The target was a large polyvalent protein-associated domain-containing protein from Bacillota, or possibly one domain of it: MLLDRMRSDCNYFFGNGNGYEGHLWGGSVEAICDEMERIWNSLEEKPEWLTLEQIKEYRKEMMKVRMK

The starting binder was a nanobody: EVQLLESGGGLVQPGGSLRLSCAASGFFFDIFYMSWVRQAPGKGPEWVSGIDPEGTETYYADSVKGRFTISRDNSKNTLYLQMNSLRAEDTAVYYCARLLLMYNRDDFDYRGQGTLVTVSS

The two are predicted to dock like this:
């Protein structure tokens, strides 16, 4: 549940969020992506809908386009 | 490497329909906004439509609203454009594009080779 909401924050960032990181969980690309990785790593059963490499891709793409 | 391959273009009469497909590979298709861009002969590129990563939010240029429908099937890594009520002014090469930000529609980082749509009587 929390991990899915954090992924939704990333999708919002690219859409209606228009590259503004202040709306992300934790207030920054670093904060949300670090927490997504922490939660993902802590899960015994990994979700089919999100891989660690996808979280890294979110980080890369958000850092490329973010507005401070 | 990122690859986008468009198909489904052809010659069609005004009022007709076509469905375009775009096969995507080399990237995580299901995390990106995707778009269709077209280029008519002698004109610059024109953004046509966009879609969010999950396929729940769709966006259209005013010139195609009500006639075109964008969709995606993330299980097949495929983007679609259903084009109905085609007009001569829809004649263009249509490109599938990976979009960086939905509201900066000219800022796509990859596009395919395009598929030609000709609307002529």
């Amino acid at each position: 549940m929390l991990l899915d909401r954090m992924r939704s924050d990333c999708n919002y960032f690219f859409g209606n969020g228009n590259g503004y990181e202040g709306h992300l969980w934790g207030g920054s690309v670093e904060a949300i992506c670090d927490e997504m990785e922490r939660i993902w790593n802590s899960l015994e059963e990994k979700p089919e809908w999100l891989t660690l490499e996808q979280i890294k891709e979110y980080r890369k793409e958000m850092m490329k386009v973010r507005m401070k | 490497e990122v690859q986008l391959l468009e198909s489904g273009g052809g010659l069609v009469q005004p009022g007709g329909s076509l469905r375009l497909s775009c096969a995507a590979s080399g990237f995580f298709f299901d995390i990106f906004y995707m778009s269709w861009v077209r280029q008519a002969p002698g004109k610059g590129p024109e953004w046509v439509s966009g879609i969010d990563p999950e396929g729940t939010e769709t966006y259209y240029a005013d010139s195609v609203k009500g006639r075109f429908t964008i969709s995606r099937d993330n299980s097949k890594n495929t983007l679609y454009l259903q084009m109905n009520s085609l007009r001569a002014e829809d004649t263009a090469v249509y490109y599938c594009a990976r979009l960086l930000l939905m509201y900066n529609r000219d800022d796509f980082d990859y596009r395919g080779q395009g598929t030609l749509v000709t609307v002529s009587s």

Residues are numbered sequentially along each chain, not by an antibody scheme. Every structure and every verdict on binding here came from computation rather than experiment.

The site combined helical surface with a loop. The target's helices presented acidic E53, E57 and E61, polar N11 and Q54, basic R7 and K64, and the nonpolar surfaces of F14, Y58 and V65, while its loop supplied G15, N16 and N18. The nanobody met this surface mainly through CDR1 and CDR3, with CDR2 reaching target R7 and N11. Each trial modified the running best, initially the starting design.

Trial 1 made L101I+Y103L in CDR3. L101 had rested against target F14 and V65, while Y103 had lain on target G15 and N16 and hydrogen-bonded to the latter. The pair was predicted to be damaging and was dropped. I101 kept both partners and added target N18, and L103 touched target N16 and N18 without a hydrogen bond. Either that lost bond or isoleucine's different branching could have been responsible.

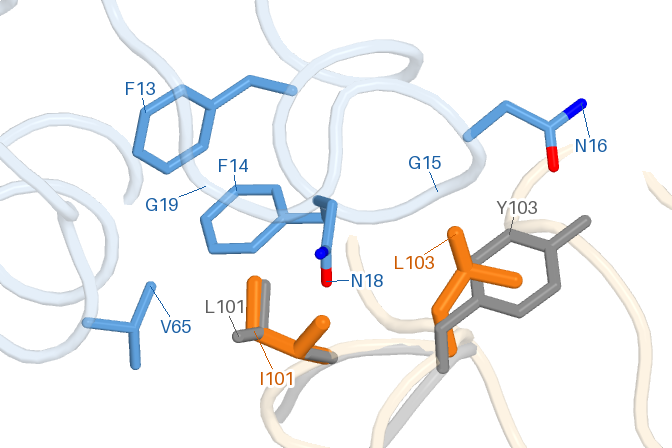
L101I+Y103L near target F14, N16, N18 and V65, with old side chains gray, new ones orange and target residues blue. These views use one predicted model apiece and draw its polar contacts as dashes; the discussion ignores those that don't recur across predictions.

Trial 2 introduced Y33N+P53S. Y33 had hydrogen-bonded to the backbone of target N11 and covered F14 and G15, and P53 had leaned on target N11. Predicted to be advantageous, this variant became the running best. N33 bonded to the backbone of target F14, S53 only grazed N11, and binder E54 exchanged its salt bridge to target R7 for a hydrogen bond to N11. Smaller polar residues may have fitted better here, although neither substitution was tested alone.

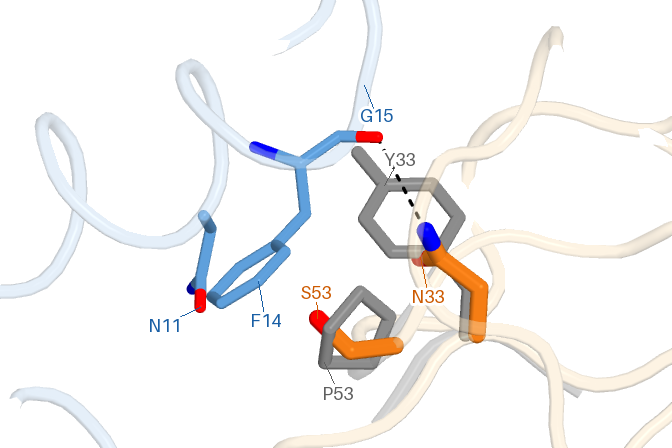
Y33N+P53S beside target N11, F14 and G15.

Trial 3 combined F28S+D107F. F28 had spanned target E53, Q54 and E57, whereas D107 had no lasting partner. The combination was predicted to be severely damaging, and the nanobody could no longer be placed reliably. An aromatic ring can cover the aliphatic stems of polar side chains as serine cannot, but the change at binder position 107 may also have mattered.

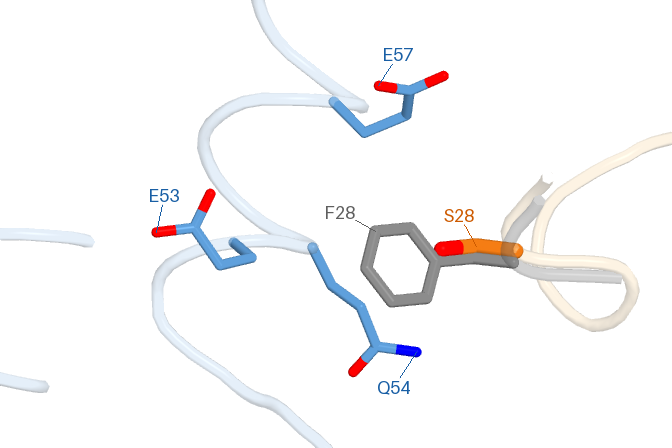
F28S laid onto the earlier design's pose, with target E53, Q54 and E57.

In trial 4, D109M replaced an aspartate lying near the like charge of target E61. It was predicted to be tolerated, with no real gain, and was not kept. M109 found no stable contact. Binder L100 gained contact with target F14 and E61, while Y103 lost its packing against target G15 and N16. These shifts may have cancelled, or the repulsion may have cost little.

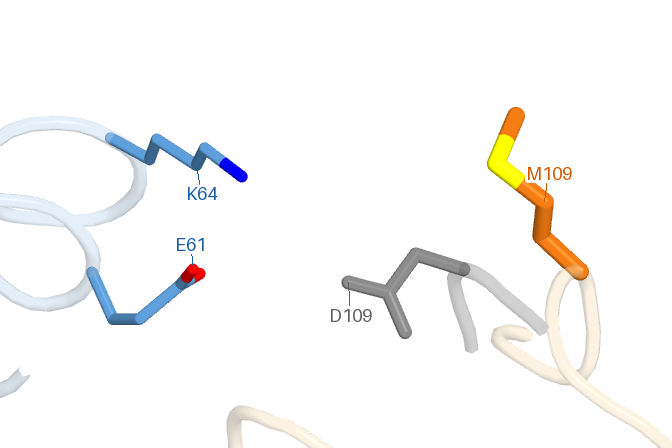
D109M near target E61 and K64.

Trial 5 tested I31K+D107I. I31 had sat against target E57 and Y58, and D107 had made no consistent contact. The substitutions were predicted to be strongly damaging, and no dependable bound arrangement emerged. Despite the nearby acids, lysine may have been ill suited to a nonpolar packing role. However, this trial and trial 3 both made binder position 107 hydrophobic, so a shared cause remained possible.

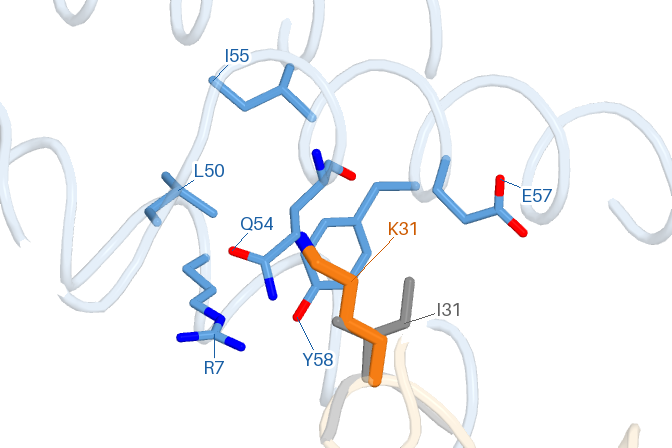
I31K laid onto the earlier design's pose, among target R7, Q54, E57 and Y58.

Trial 6 made Y103H, where the tyrosine had been touching target G15, N16 and N18 and hydrogen-bonding to N16. The substitution was predicted to be advantageous and was carried forward. Histidine kept the hydrogen bond without the packing, which suggested that this polar loop accommodated a compact polar ring more readily than a bulky one.

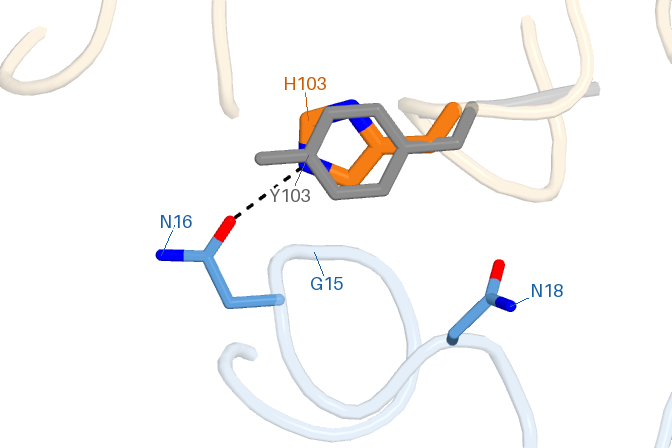
Y103H against target G15, N16 and N18.

Trial 7, H103G, removed the side chain bonded to target N16. This was predicted to be highly damaging, leaving the binding geometry uncertain. Glycine offered no side chain to the target and may also have loosened CDR3.

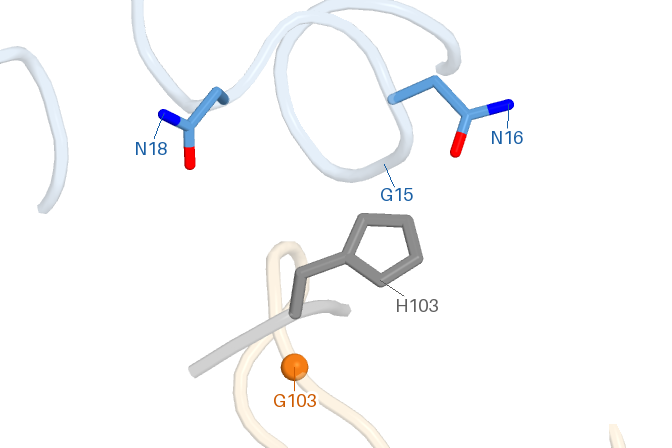
H103G beside target G15, N16 and N18.

In trial 8, N33D altered the residue bonded to the backbone of target F14. It was predicted to be severely damaging, and no reliable complex was obtained. Aspartate resembles asparagine in shape but is charged and lacks the amide donor, a likely liability if the partner was a backbone carbonyl.

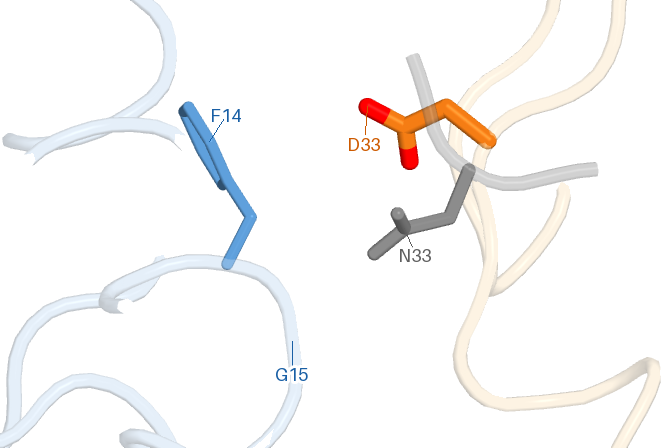
N33D next to target F14 and G15.

Trial 9 paired F32Y+L101Q. F32 had lain across target E57 and E61, and L101 against target F14, N18 and V65. Together they were predicted to be strongly damaging. Y32 preserved the packing and hydrogen-bonded to both glutamates, but Q101 retained only target V65. The new bonds may have been outweighed by lost nonpolar contact with target F14.

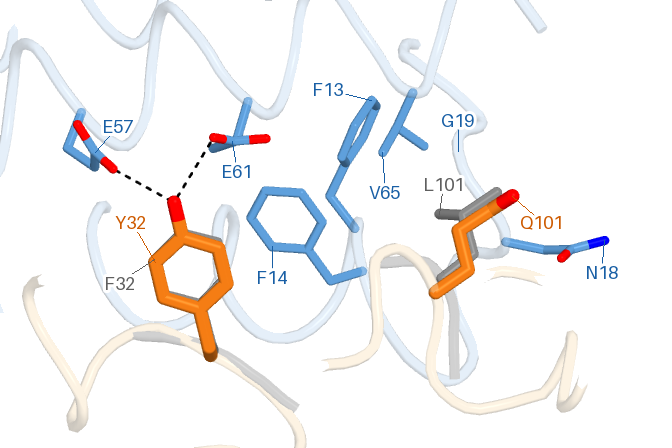
F32Y+L101Q with target F14, N18, E57, E61 and V65.

Trial 10 made F32W+L100W, replacing the ring on target E57 and E61 and a leucine on target V65. The result was predicted to be highly damaging. W32 hydrogen-bonded to target E57 and touched E61, W100 bonded to target E61 and touched both it and V65, and binder D109 no longer lay near E61. These apparently favorable contacts did not explain the outcome, although two indoles around one glutamate may have caused crowding.

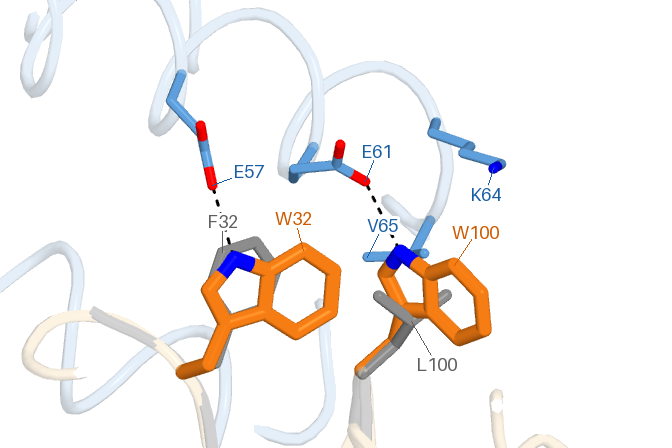
F32W+L100W around target E57, E61, K64 and V65.

Trial 11 tested F32Y+E57G. The binder's own E57, in CDR2, had no regular partner, while F32 had covered target E57 and E61. The pair was predicted to be tolerated, essentially neutral, and the running best stood. Y32 again bonded to both target glutamates, and G57 stayed unengaged. Tyrosine thus seemed acceptable, pointing to L101Q as the likelier problem in trial 9.

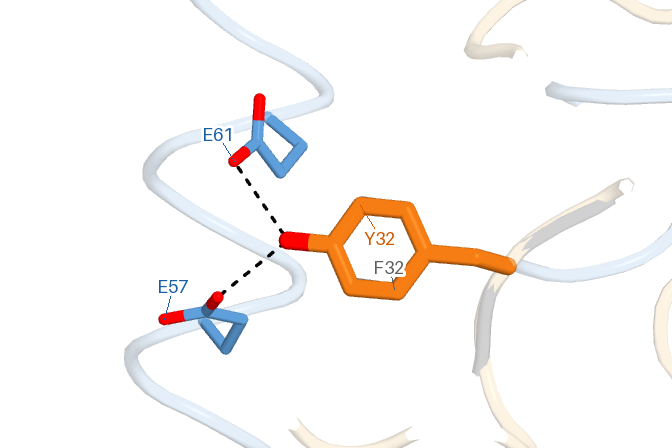
F32Y facing target E57 and E61.

In trial 12, H103Q exchanged the histidine bonded to target N16 for an amide. Glutamine was predicted to be tolerated, about level with histidine, and was not adopted. It rested on target N18 without the bond to N16. A medium-sized polar side chain therefore appeared to matter more than that particular bond.

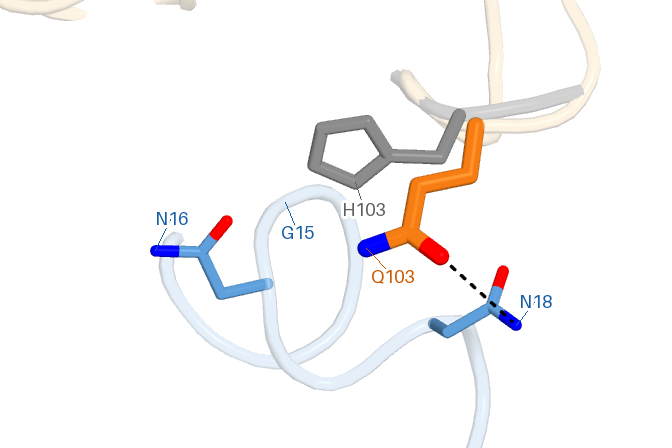
H103Q alongside target G15, N16 and N18.

Trial 13 made L101G at the leucine contacting target F14, N18 and V65. The substitution was predicted to be severely damaging, and the nanobody had no well-defined placement. It probably removed a hydrophobic bridge between target F14 and V65, perhaps while making CDR3 more flexible.

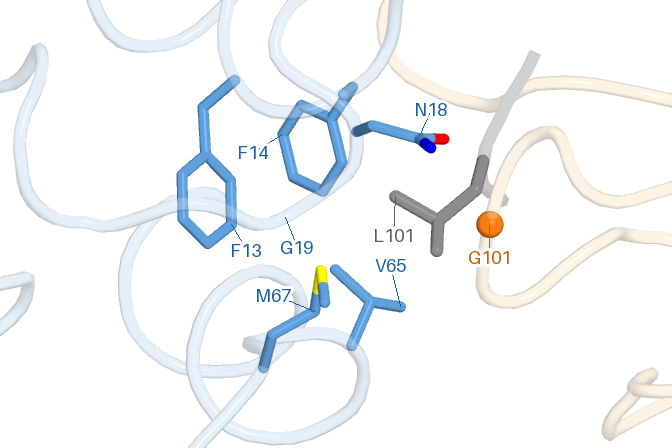
L101G among target F13, F14, N18 and V65.

Trial 14 combined F32Y+M102L. F32 had packed against target E57 and E61, and M102 had touched target G15 while forming a main-chain hydrogen bond with the backbone of F14. This pair was predicted to be advantageous and entered the running best. Y32 added its bonds to both glutamates, and L102 preserved methionine's contacts. The neutral result of trial 11 hinted that the less flexible leucine contributed, but neither substitution was isolated.

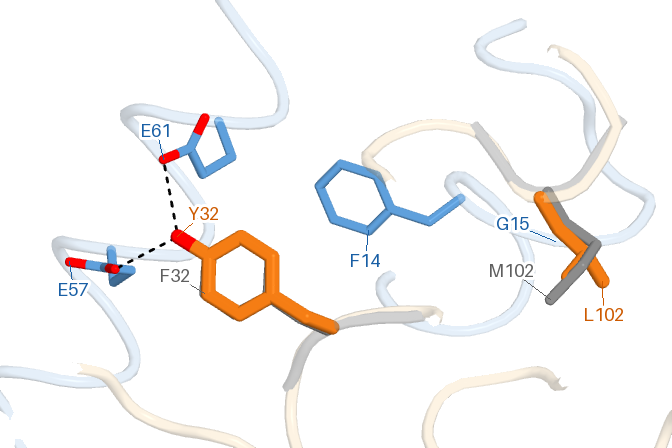
F32Y+M102L with target F14, G15, E57 and E61.

Trial 15 restored two starting residues through Y32F+H103Y. Y32 had packed against and bonded to target E57 and E61, and H103 had bonded to target N16. The reversion was predicted to be damaging. F32 kept only the packing, Y103 kept the bond and regained contact with target G15 and N16, and binder L101 reached target N18. The extra packing apparently did not compensate for losing the hydroxyl, the histidine or both.

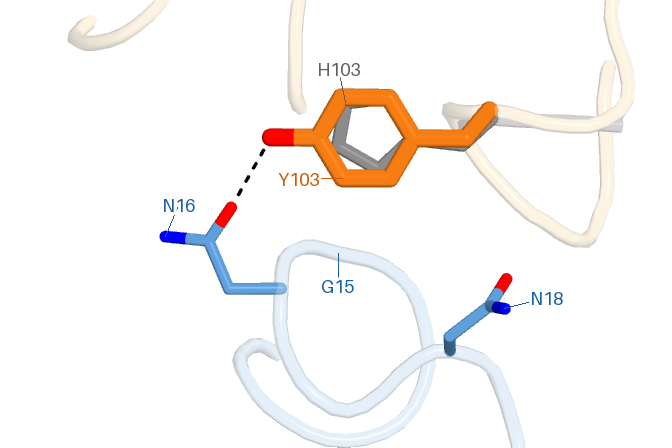
H103Y near target G15, N16 and N18.

Trial 16 applied L101Q alone, where leucine had joined target F14 and V65. It was predicted to be damaging and was discarded. As in trial 9, glutamine held target V65 but lost F14, supporting the inference that this position needed a nonpolar side chain.

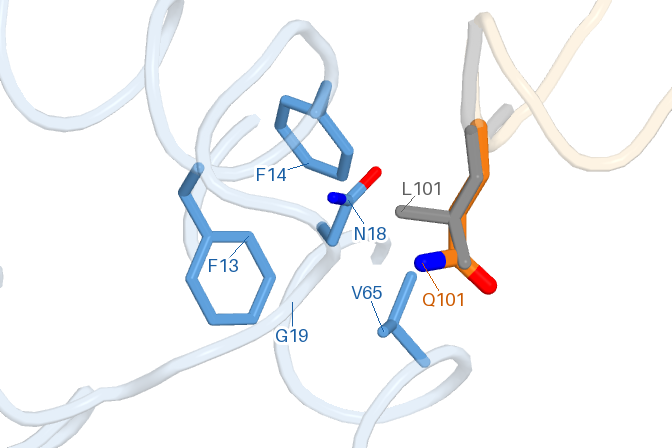
L101Q beside target F13, F14, N18 and V65.

The overall best was the design from trial 14, carrying F32Y+Y33N+P53S+M102L+Y103H: EVQLLESGGGLVQPGGSLRLSCAASGFFFDIYNMSWVRQAPGKGPEWVSGIDSEGTETYYADSVKGRFTISRDNSKNTLYLQMNSLRAEDTAVYYCARLLLLHNRDDFDYRGQGTLVTVSS

Together, these substitutions were predicted to be strongly advantageous over the start. The confidently modelled interface also included a salt bridge from binder D30 to target R7 and a hydrogen bond from binder Y59 to target N16.

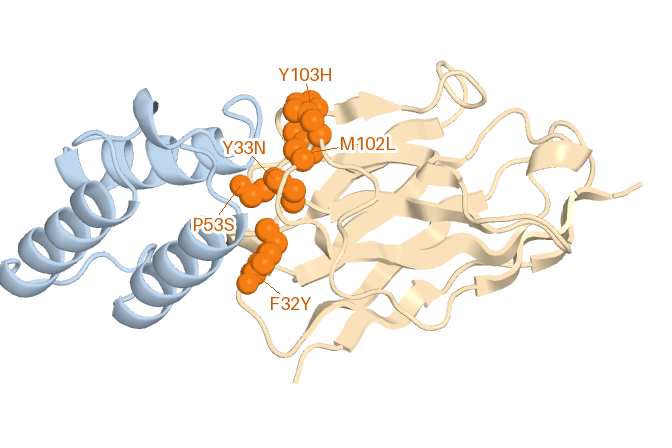
The whole final complex, with the target pale blue, the binder pale orange and side chains differing from the start as orange spheres.

The predictions favored a binder that combined nonpolar packing with compact hydrogen-bonding groups. The clearest preferences were leucine at binder position 101 across target F14 and V65, neutral asparagine at 33 against the target backbone, and a medium-sized polar residue, histidine or glutamine, at 103. Tyrosine at 32, facing target E57 and E61, was favored together with leucine at 102. Binder F28, I31 and L100 supplied packing along the acidic helical surface and seemed worth retaining, though each was changed only in a pair. The predictions disfavored glycine at 101 or 103, glutamine at 101, aspartate at 33, paired tryptophans at 32 and 100, and polar replacements at 28 or 31 combined with a hydrophobic residue at 107. Additional contacts alone did not ensure better predicted binding.